The target is a bacterial DUF1579 domain-containing protein.

Target sequence: MKWLLIALSILVSNLNLKAQTVMDSSTFDFWVGEWSATWDNGNGTVGKGANKIVKILDEKVIQENFADEAGFKGTSISVFNPTQKKWHQAWADNQGGYFDLEGEVIGDKKIFKTKVKEVNDKKYIQRMLFYDIKPQSFTWDWEKSEDGGNTWTLQWRIGYTKMK

Starting minibinder sequence: MKISSDLPREELADILERHFEALSERAMYAYPDRGGKRRFRRLARRFRRTGDPAALEEAIDAFIDLFAAGDDAEAFVEEVQR

Backbone model:
């Protein structure tokens, strides 16, 4: 009886830790810095770029400045809304891309995703994931779903390494 | 997707190609989705060549699968239904 109560308490604590990960103003602090970016172009060549992530507007907004070596450039601003307890991001790039994104945390993964767009019987979402987060590196995936987030197809995987 | 359009075949085919060319090389849609892009190209070429309504419907579906989420597909859908 004593062992059953201890085991149940440990299980409940573990479930609560995973289920109770809530965002706060520090959720994306790992992202701040200057990063070297590399990726597989899918044709035997390696893509390269850099991403400069800084805090602006009294340290309340995270500004991203991405550039690759082929002339693609993008920027984003991300902010934590303390009333909603949610992060929001707007992305824009020099190819006319725009994304309005909402933050999420699932386990050890940190996410920005679009709203669901329904067309016919399909539910479309795109998201970025930050995972394998370490002080000097992380992986970033850009993914799409056609089934409301049940399954995901990889569109772009970037390895980030912190610059000296 | 079934559509209602009064546009001539060549104009619909031009709309398919123009929107695909504008979006398919964007980094945020890139990379790598060879299967979906190849399928779209085959369907769009078949529609331009034959005018087959099924090829048009399937090309529109393939386009939406590639680019839906955000507003990029909305302009395409509006234009093909003119």
């Amino acid at each position: 009886m004593k062992w059953l109560l201890i085991a149940l308490s440990i299980l409940v604590s573990n479930l609560n830790l995973k289920a109770q990960t809530v965002m706060d103003s520090s959720t994306f602090d790992f992202w701040v810095g200057e990063w070297s970016a590399t990726w597989d172009n899918g044709n035997g060549t390696v893509g390269k770029g850099a991403n400069k992530i800084v805090k602006i507007l009294d340290e309340k907004v995270i500004q991203e400045n991405f550039a690759d070596e082929a002339g693609f450039k993008g920027t984003s601003i991300s902010v934590f809304n303390p009333t909603q307890k949610k992060w929001h991001q707007a992305w824009a790039d020099n190819q006319g891309g725009y994304f309005d994104l909402e933050g999420e945390v699932i386990g050890d993964k940190k996410i920005f995703k679009t709203k669901v767009k329904e067309v016919n019987d399909k539910k479309y979402i795109q998201r970025m994931l930050f995972y394998d987060i370490k002080p000097q590196s992380f992986t970033w995936d850009w993914e799409k779903s056609e089934d409301g987030g049940n399954t995901w197809t990889l569109q772009w995987r970037i390895g980030y390494t912190k610059m000296k | 997707m079934k559509i209602s359009s009064d546009l001539p075949r060549e104009e619909l085919a031009d709309i398919l190609e123009r929107h695909f060319e504008a979006l398919s090389e964007r980094a945020m849609y890139a990379y790598p989705d060879r299967g979906g892009k190849r399928r779209f190209r085959r369907l769009a070429r078949r529609f331009r060549r034959t005018g087959d309504p099924a090829a048009l419907e399937e090309a529109i579906d393939a386009f939406i699968d590639l680019f839906a989420a955000g507003d990029d597909a909305e302009a395409f859908v509006e234009e093909v239904q003119r």

Every structure and binding outcome here is a prediction from a modeled interface, and none was measured.

## Variant 1

Asp61Phe, Ile64Tyr and Ala68Ile together scored far below the starting binder, which remained the incumbent. Ile64, in the binder's third helix, had rested against target Val119 and Tyr124, and Ala68 in the following loop shared that tyrosine. Asp61 only grazed target Asn120. Larger side chains may have crowded this patch, but the variant had no reliable pose in which to check.

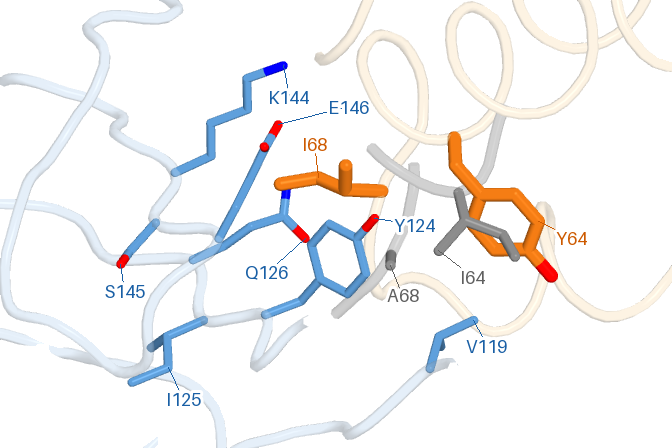
Ala68Ile and Ile64Tyr, with old side chains in gray, new ones in orange, and target residues including Val119, Tyr124 and Gln126 in blue. These views use one predicted model apiece and draw its polar contacts as dashes; some don't hold up in repeat predictions, and the text doesn't count them.

## Variant 2

With Met1Gln, Ala27Val and Asp71Glu, predicted affinity decreased sharply. Binder loop residue Ala27 had nestled against target Phe72 and Trp156 while its backbone hydrogen-bonded to target Gln95. Asp71, in the fourth helix, had formed a salt bridge with target Lys117, and Met1 was peripheral. These chemically modest changes left the binding mode uncertain, and the old contacts do not show why.

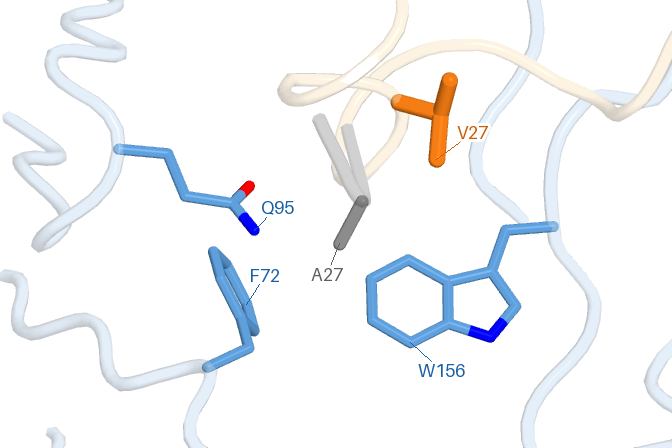
Ala27Val overlaid on the earlier pose, with target Phe72, Gln95 and Trp156.

## Variant 3

The loop substitutions Ala27Phe, Tyr29Ile and Tyr31Arg were computed to be highly unfavorable. Binder Tyr29 had little contact to lose, but Tyr31 had lain against target Trp39, Asp40, Asn41 and Trp156, hydrogen-bonding to the Asp40 backbone. Arginine may be a poor substitute for a ring beside those tryptophans, and phenylalanine may overfill the Ala27 site. No dependable placement emerged to support either idea.

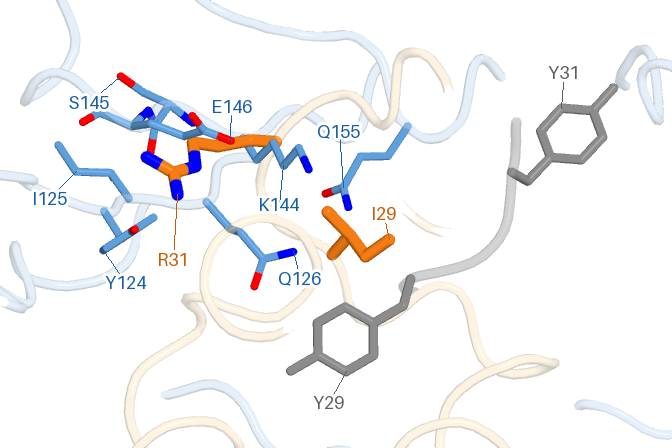
Tyr31Arg and Tyr29Ile superimposed on the earlier pose, with target residues including Tyr124, Gln126 and Gln155.

## Variant 4

Combining Tyr31Leu, Ala68Trp and Asp71Tyr brought a large decrease in predicted affinity, and the complex could not be modeled with confidence. Leucine removed the ring beside target Trp39 and Trp156, tryptophan added bulk where a methyl had met target Tyr124, and tyrosine removed a charge paired with target Lys117. Any of these could have contributed.

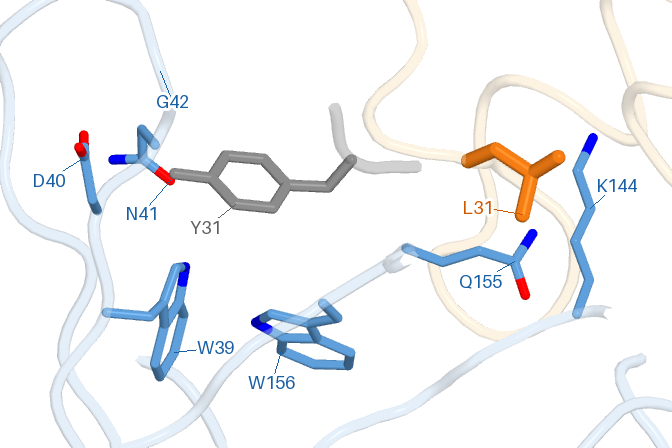
Tyr31Leu laid onto the earlier pose, with target residues including Trp39, Asn41 and Trp156.

## Variant 5

Tyr29Phe, Ala30Pro and Tyr31Arg put the design far below the incumbent, with no trustworthy pose. The binder again lost the aromatic side chain that had met target Trp39 and Trp156. Ala30 had no persistent target contact, but proline restricts the backbone and could have reshaped the loop around it.

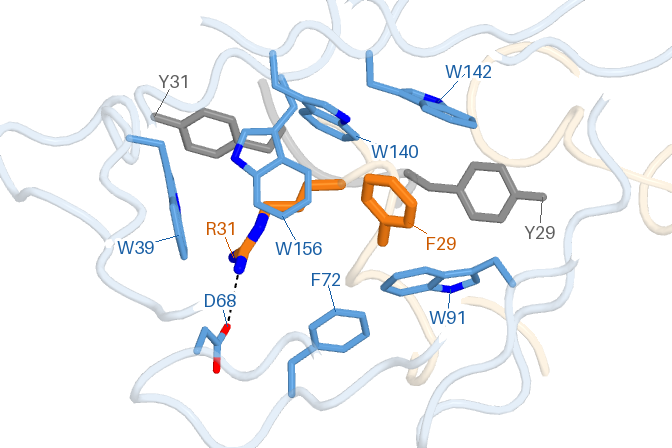
Tyr31Arg and Tyr29Phe, with target residues including Trp39, Phe72 and Trp156.

## Variant 6

With Ala30Ser, Pro32Ala and Asp61Glu, predicted affinity increased, and this variant became the incumbent. Binder Ala32 kept proline's contact with target Gln155 and added a hydrogen bond between their backbones. Unlike proline, alanine has a backbone NH to donate, which may suit it to pairing with this target strand.

On the third helix, Glu61 formed a salt bridge with target Lys122, whereas the shorter aspartate had only brushed target Asn120. Binder Ala69 also gained contact with target Tyr124, while Ser30 had no lasting partner. The new hydrogen bond and salt bridge are both plausible sources of the gain, but neither was tested alone.

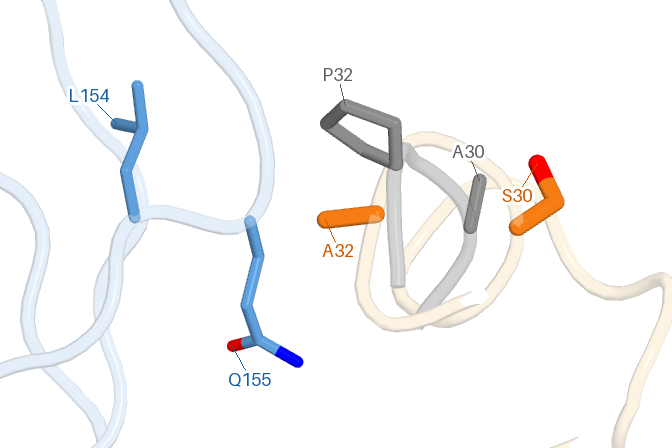
Pro32Ala and Ala30Ser, with target Leu154 and Gln155.

## Variant 7

Ala27Gly, Tyr31Pro and Asp65Ser scored far below the new incumbent and gave no reliable complex. Asp65, on the binder's third helix, had made a salt bridge to target Lys122, a hydrogen bond to Tyr124 and a backbone hydrogen bond to Lys144. Serine cannot replace that charge. The other substitutions removed the methyl and the aromatic ring that had met target Trp156, so separate parts of the interface probably suffered at once.

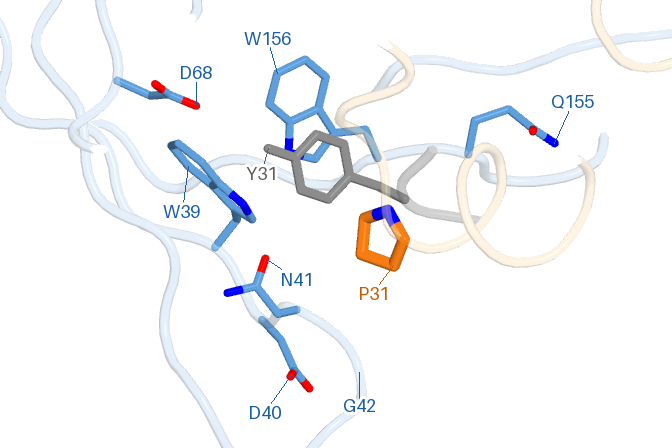
Tyr31Pro, with target residues including Trp39, Asp40 and Trp156.

## Variant 8

The set Ala27Val, Tyr29Ser and Gly70Glu was computed to be unfavorable. Val27 retained alanine's contacts with target Phe72, Trp156 and Gln95, so valine can be accommodated here and is not an obvious explanation for variant 2. Binder Ser29 stayed marginal, and Glu70 settled against target Phe99.

Elsewhere, binder Glu25 gained a backbone hydrogen bond to target Gln95, but binder Arg26 lost its packing against that residue. The Glu61 bridge to target Lys122 and the Ala69 contact with target Tyr124 also disappeared. These indirect losses may have outweighed the gains.

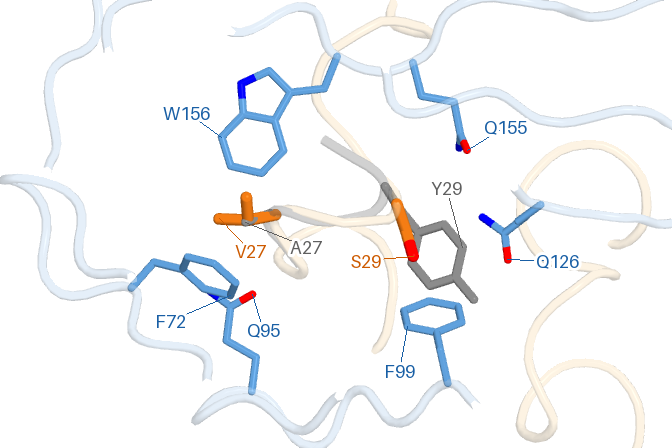
Ala27Val and Tyr29Ser, with target residues including Phe72, Gln95, Gln155 and Trp156.

## Variant 9

After Ile3Met, Asp65Met and Ala69Glu, predicted affinity decreased steeply. Binder Ile3 had touched target Asn120 and made a backbone hydrogen bond to it, while Ala69 had fitted against target Tyr124, Ile125 and Gln126. Glutamate may be too large or polar for the latter site, and Met65 could not reproduce aspartate's salt bridge to target Lys122. The new pose was too uncertain to interpret.

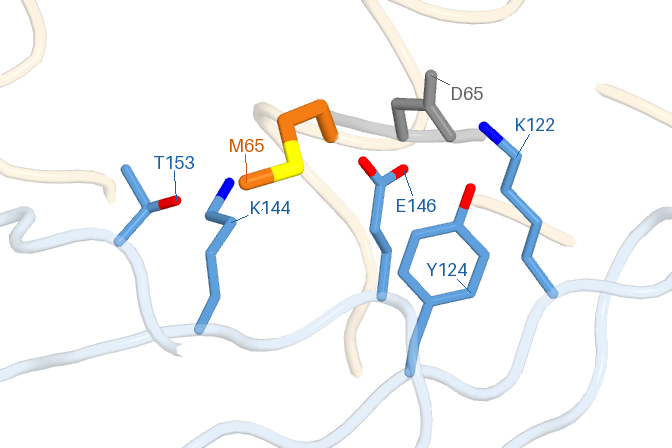
Asp65Met, with target residues including Lys122, Tyr124 and Lys144.

## Variant 10

A variant carrying Ile64Phe, Asp65Lys and Ala69Asn scored below the incumbent. Despite their size, Phe64 and Asn69 only skimmed the target, losing the close fit their predecessors had around target Tyr124. Lys65 kept the backbone hydrogen bond to target Lys144 but lost the links to target Lys122 and Tyr124.

Binder Asp33 also lost its salt bridge to target Lys144, and binder Ala68 left target Tyr124 as Ala73 gained contact with it. Asp65 had sat near the like-charged target Glu146, but any relief from reversing its charge was apparently too small to offset these losses.

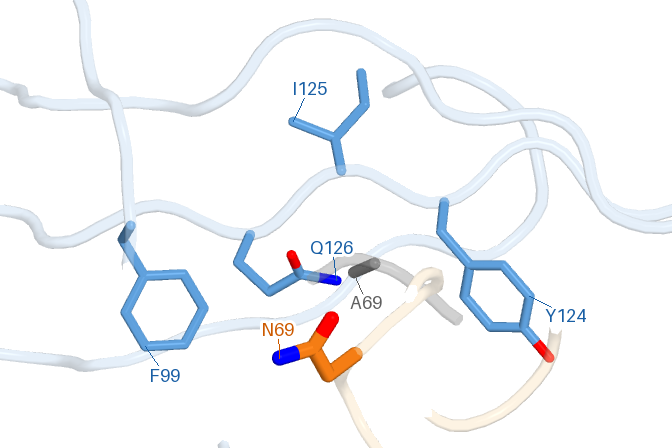
Ala69Asn, with target Phe99, Tyr124, Ile125 and Gln126.

## Variant 11

Met28Arg, Gly70Gln and Asp71Glu were computed to be strongly unfavorable, leaving the binder without a well-defined position. Its loop residue Met28 had been tucked against target Phe99, Trp142 and Trp156, with a backbone hydrogen bond to Trp142. Putting a charge into that hydrophobic cluster is a likely cost. However, the variant also replaced a flexible glycine and lengthened an acid paired with target Lys117.

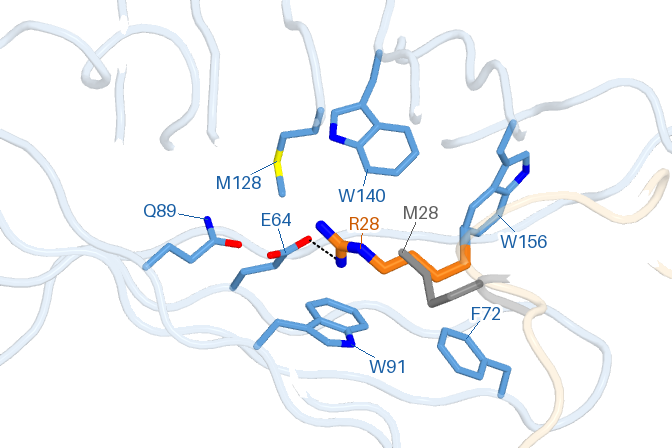
Met28Arg, with target residues including Phe72, Trp91, Trp140 and Trp156.

## Variant 12

Introducing Arg26Lys, Ala27Phe and Ala32Asp greatly decreased predicted affinity. Binder Arg26 had leaned on target Gln95 and hydrogen-bonded to its backbone, and lysine keeps the charge but changes the geometry. Phe27 may again have been too bulky beside target Phe72 and Trp156, while Asp32 added charge where alanine had met target Gln155. No convincing pose was available to separate these possibilities.

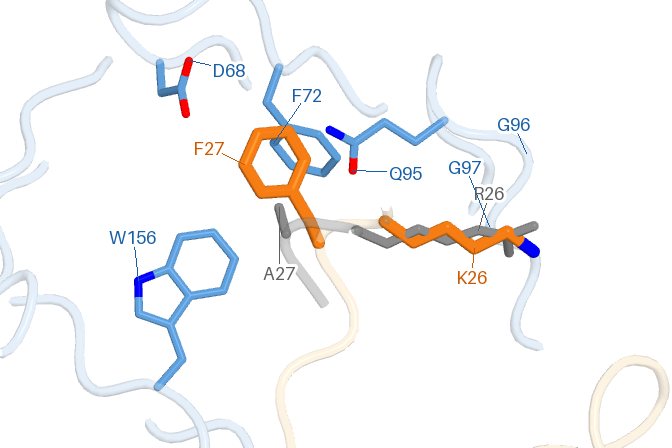
Ala27Phe and Arg26Lys overlaid on the earlier pose, with target residues including Phe72, Gln95 and Trp156.

## Variant 13

Met1Asp, Ile64Val and Leu66Phe scored far above the incumbent, and all were carried forward. On the third helix, Val64 kept contact with target Tyr124 but no longer packed against Val119. Phe66 made a backbone hydrogen bond to target Lys144, which leucine had only grazed. Asp1 had no consistent contact, where methionine had made only faint ones.

Binder Asp33 gained contact with target Thr153, and Ala68 with target Gln126. Binder Ala69 withdrew from target Ile125 and Gln126, and Asp65 stopped pressing on target Glu146, though the charges stayed close. The helix may have seated more comfortably, but the contacts do not fully explain so large a gain or assign it to one substitution.

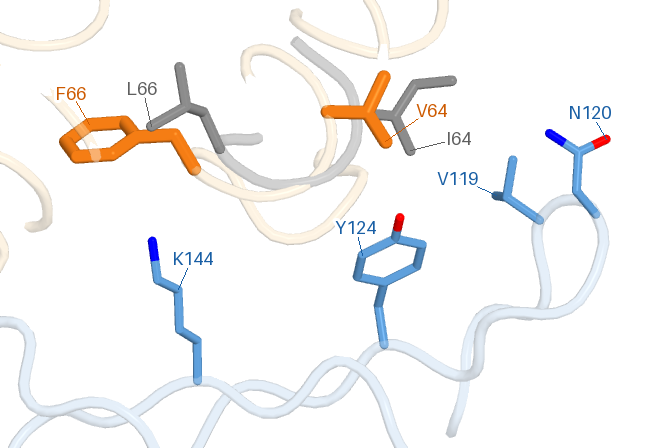
Ile64Val and Leu66Phe, with target Val119, Asn120, Tyr124 and Lys144.

## Variant 14

Against this incumbent, Met28Gly, Asp33Val and Glu61Val were computed to be very unfavorable. Glycine removed the side chain lying against target Phe99, Trp142 and Trp156, and the valines removed acids paired with target Lys144 and Lys122. Losing hydrophobic packing and charge pairing together could explain why no credible complex was obtained.

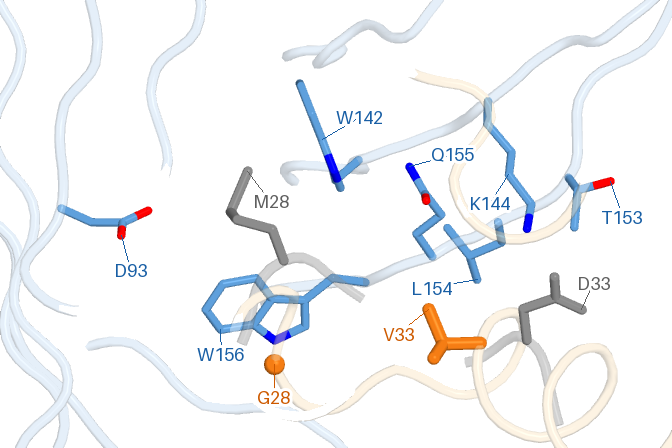
Met28Gly and Asp33Val superimposed on the earlier pose, with target residues including Trp142, Lys144 and Trp156.

## Variant 15

For Tyr29Phe, Ala32Leu and Glu61Gln, the decrease in predicted affinity was large, and the pose was unresolved. Binder Ala32 had by now fitted against both target Leu154 and Gln155, so leucine may have obstructed the close approach needed for backbone pairing. Gln61 kept glutamate's length but lacked the charge that matched target Lys122. Binder Tyr29 had made only glancing contacts.

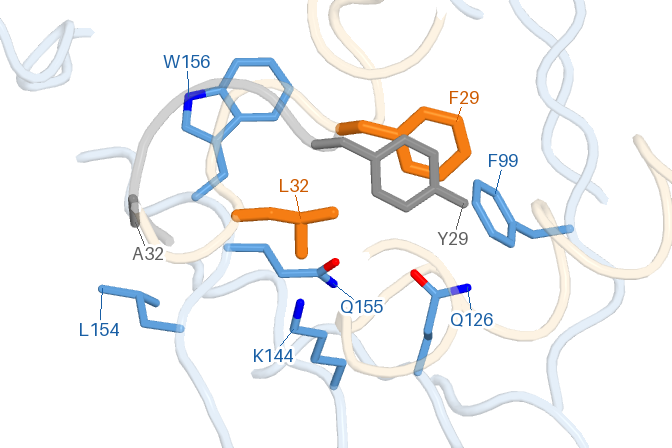
Ala32Leu and Tyr29Phe laid onto the earlier pose, with target residues including Phe99, Leu154 and Gln155.

## Variant 16

Together, Ala32Pro, Ala68Gly and Ala69Pro scored far below the incumbent, with no secure placement. Restoring Pro32 presumably sacrificed the backbone bond to target Gln155, although the starting design had accommodated that proline. Binder Ala68 had touched target Tyr124, Gln126 and Lys144, while Ala69 met Tyr124 and made a backbone hydrogen bond to target Lys117. A glycine followed by proline could have both trimmed and redirected this loop.

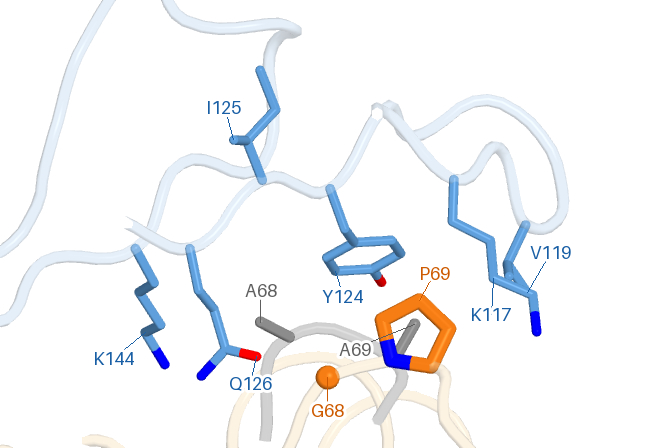
Ala69Pro and Ala68Gly, with target residues including Lys117, Tyr124 and Gln126.

## Variant 17

With Arg26Tyr, Ala32Phe and Asp65His, predicted affinity decreased heavily. The binder gave up the arginine that bonded to target Gln95, gained a bulky ring at the position facing target Gln155, and lost an acid paired with target Lys122. The resulting model was too uncertain to show which mattered most.

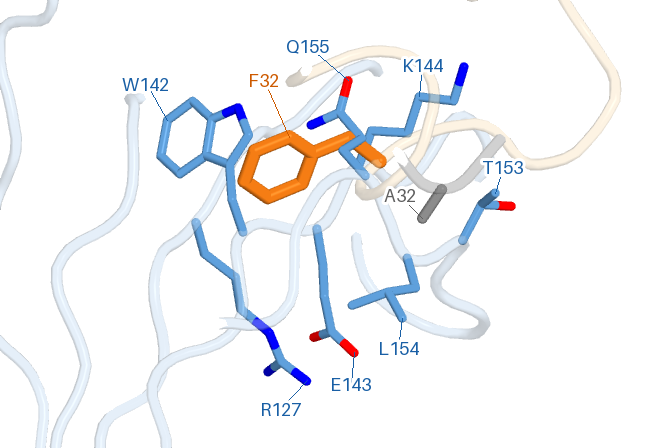
Ala32Phe overlaid on the earlier pose, with target residues including Thr153, Leu154 and Gln155.

## The resulting design

Variant 13 was the best overall, scoring far above the start with a confidently predicted interface. It combined Ala30Ser, Pro32Ala and Asp61Glu with Met1Asp, Ile64Val and Leu66Phe.

Final sequence: DKISSDLPREELADILERHFEALSERAMYSYADRGGKRRFRRLARRFRRTGDPAALEEAIEAFVDFFAAGDDAEAFVEEVQR

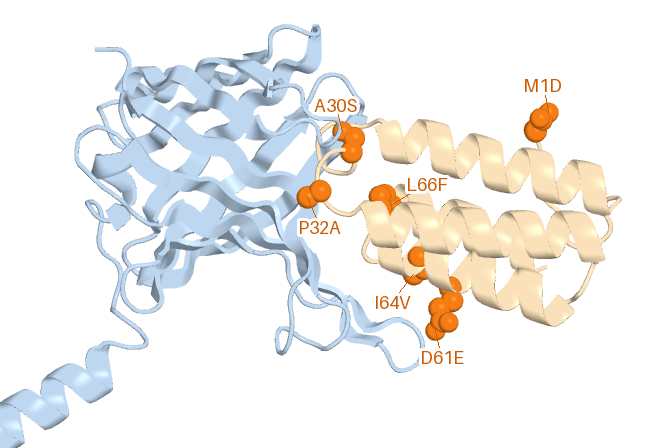
The whole final complex, with the target in pale blue, the binder in pale orange, and side chains that differ from the start as orange spheres.

## What the predictions favor

The predictions favor a binder loop that complements the target's aromatic surface: a small residue at 27 against target Phe72 and Trp156, a methionine-like hydrophobe at 28 against Phe99, Trp142 and Trp156, and an aromatic ring at 31 beside Trp39. On either side, binder Arg26 bonds to the backbone of target Gln95, and a small, non-proline residue at 32 pairs with that of target Gln155.

Around target Tyr124, they favor compact side chains such as binder Val64, Ala68 and Ala69. Binder Phe66 belongs to the favored combination, although its modeled bond uses the backbone. The target's lysines call for acids: binder Asp33 for Lys144, Glu61 and Asp65 for Lys122, and Asp71 and Glu74 for Lys117.

The changes to avoid appear to be bulk at binder positions 27, 32, 64 and 68, loss of Met28 or Tyr31, removal of the paired acids, and new glycines or prolines in the contact loops. Because substitutions always came in groups, each single-position preference remains an inference.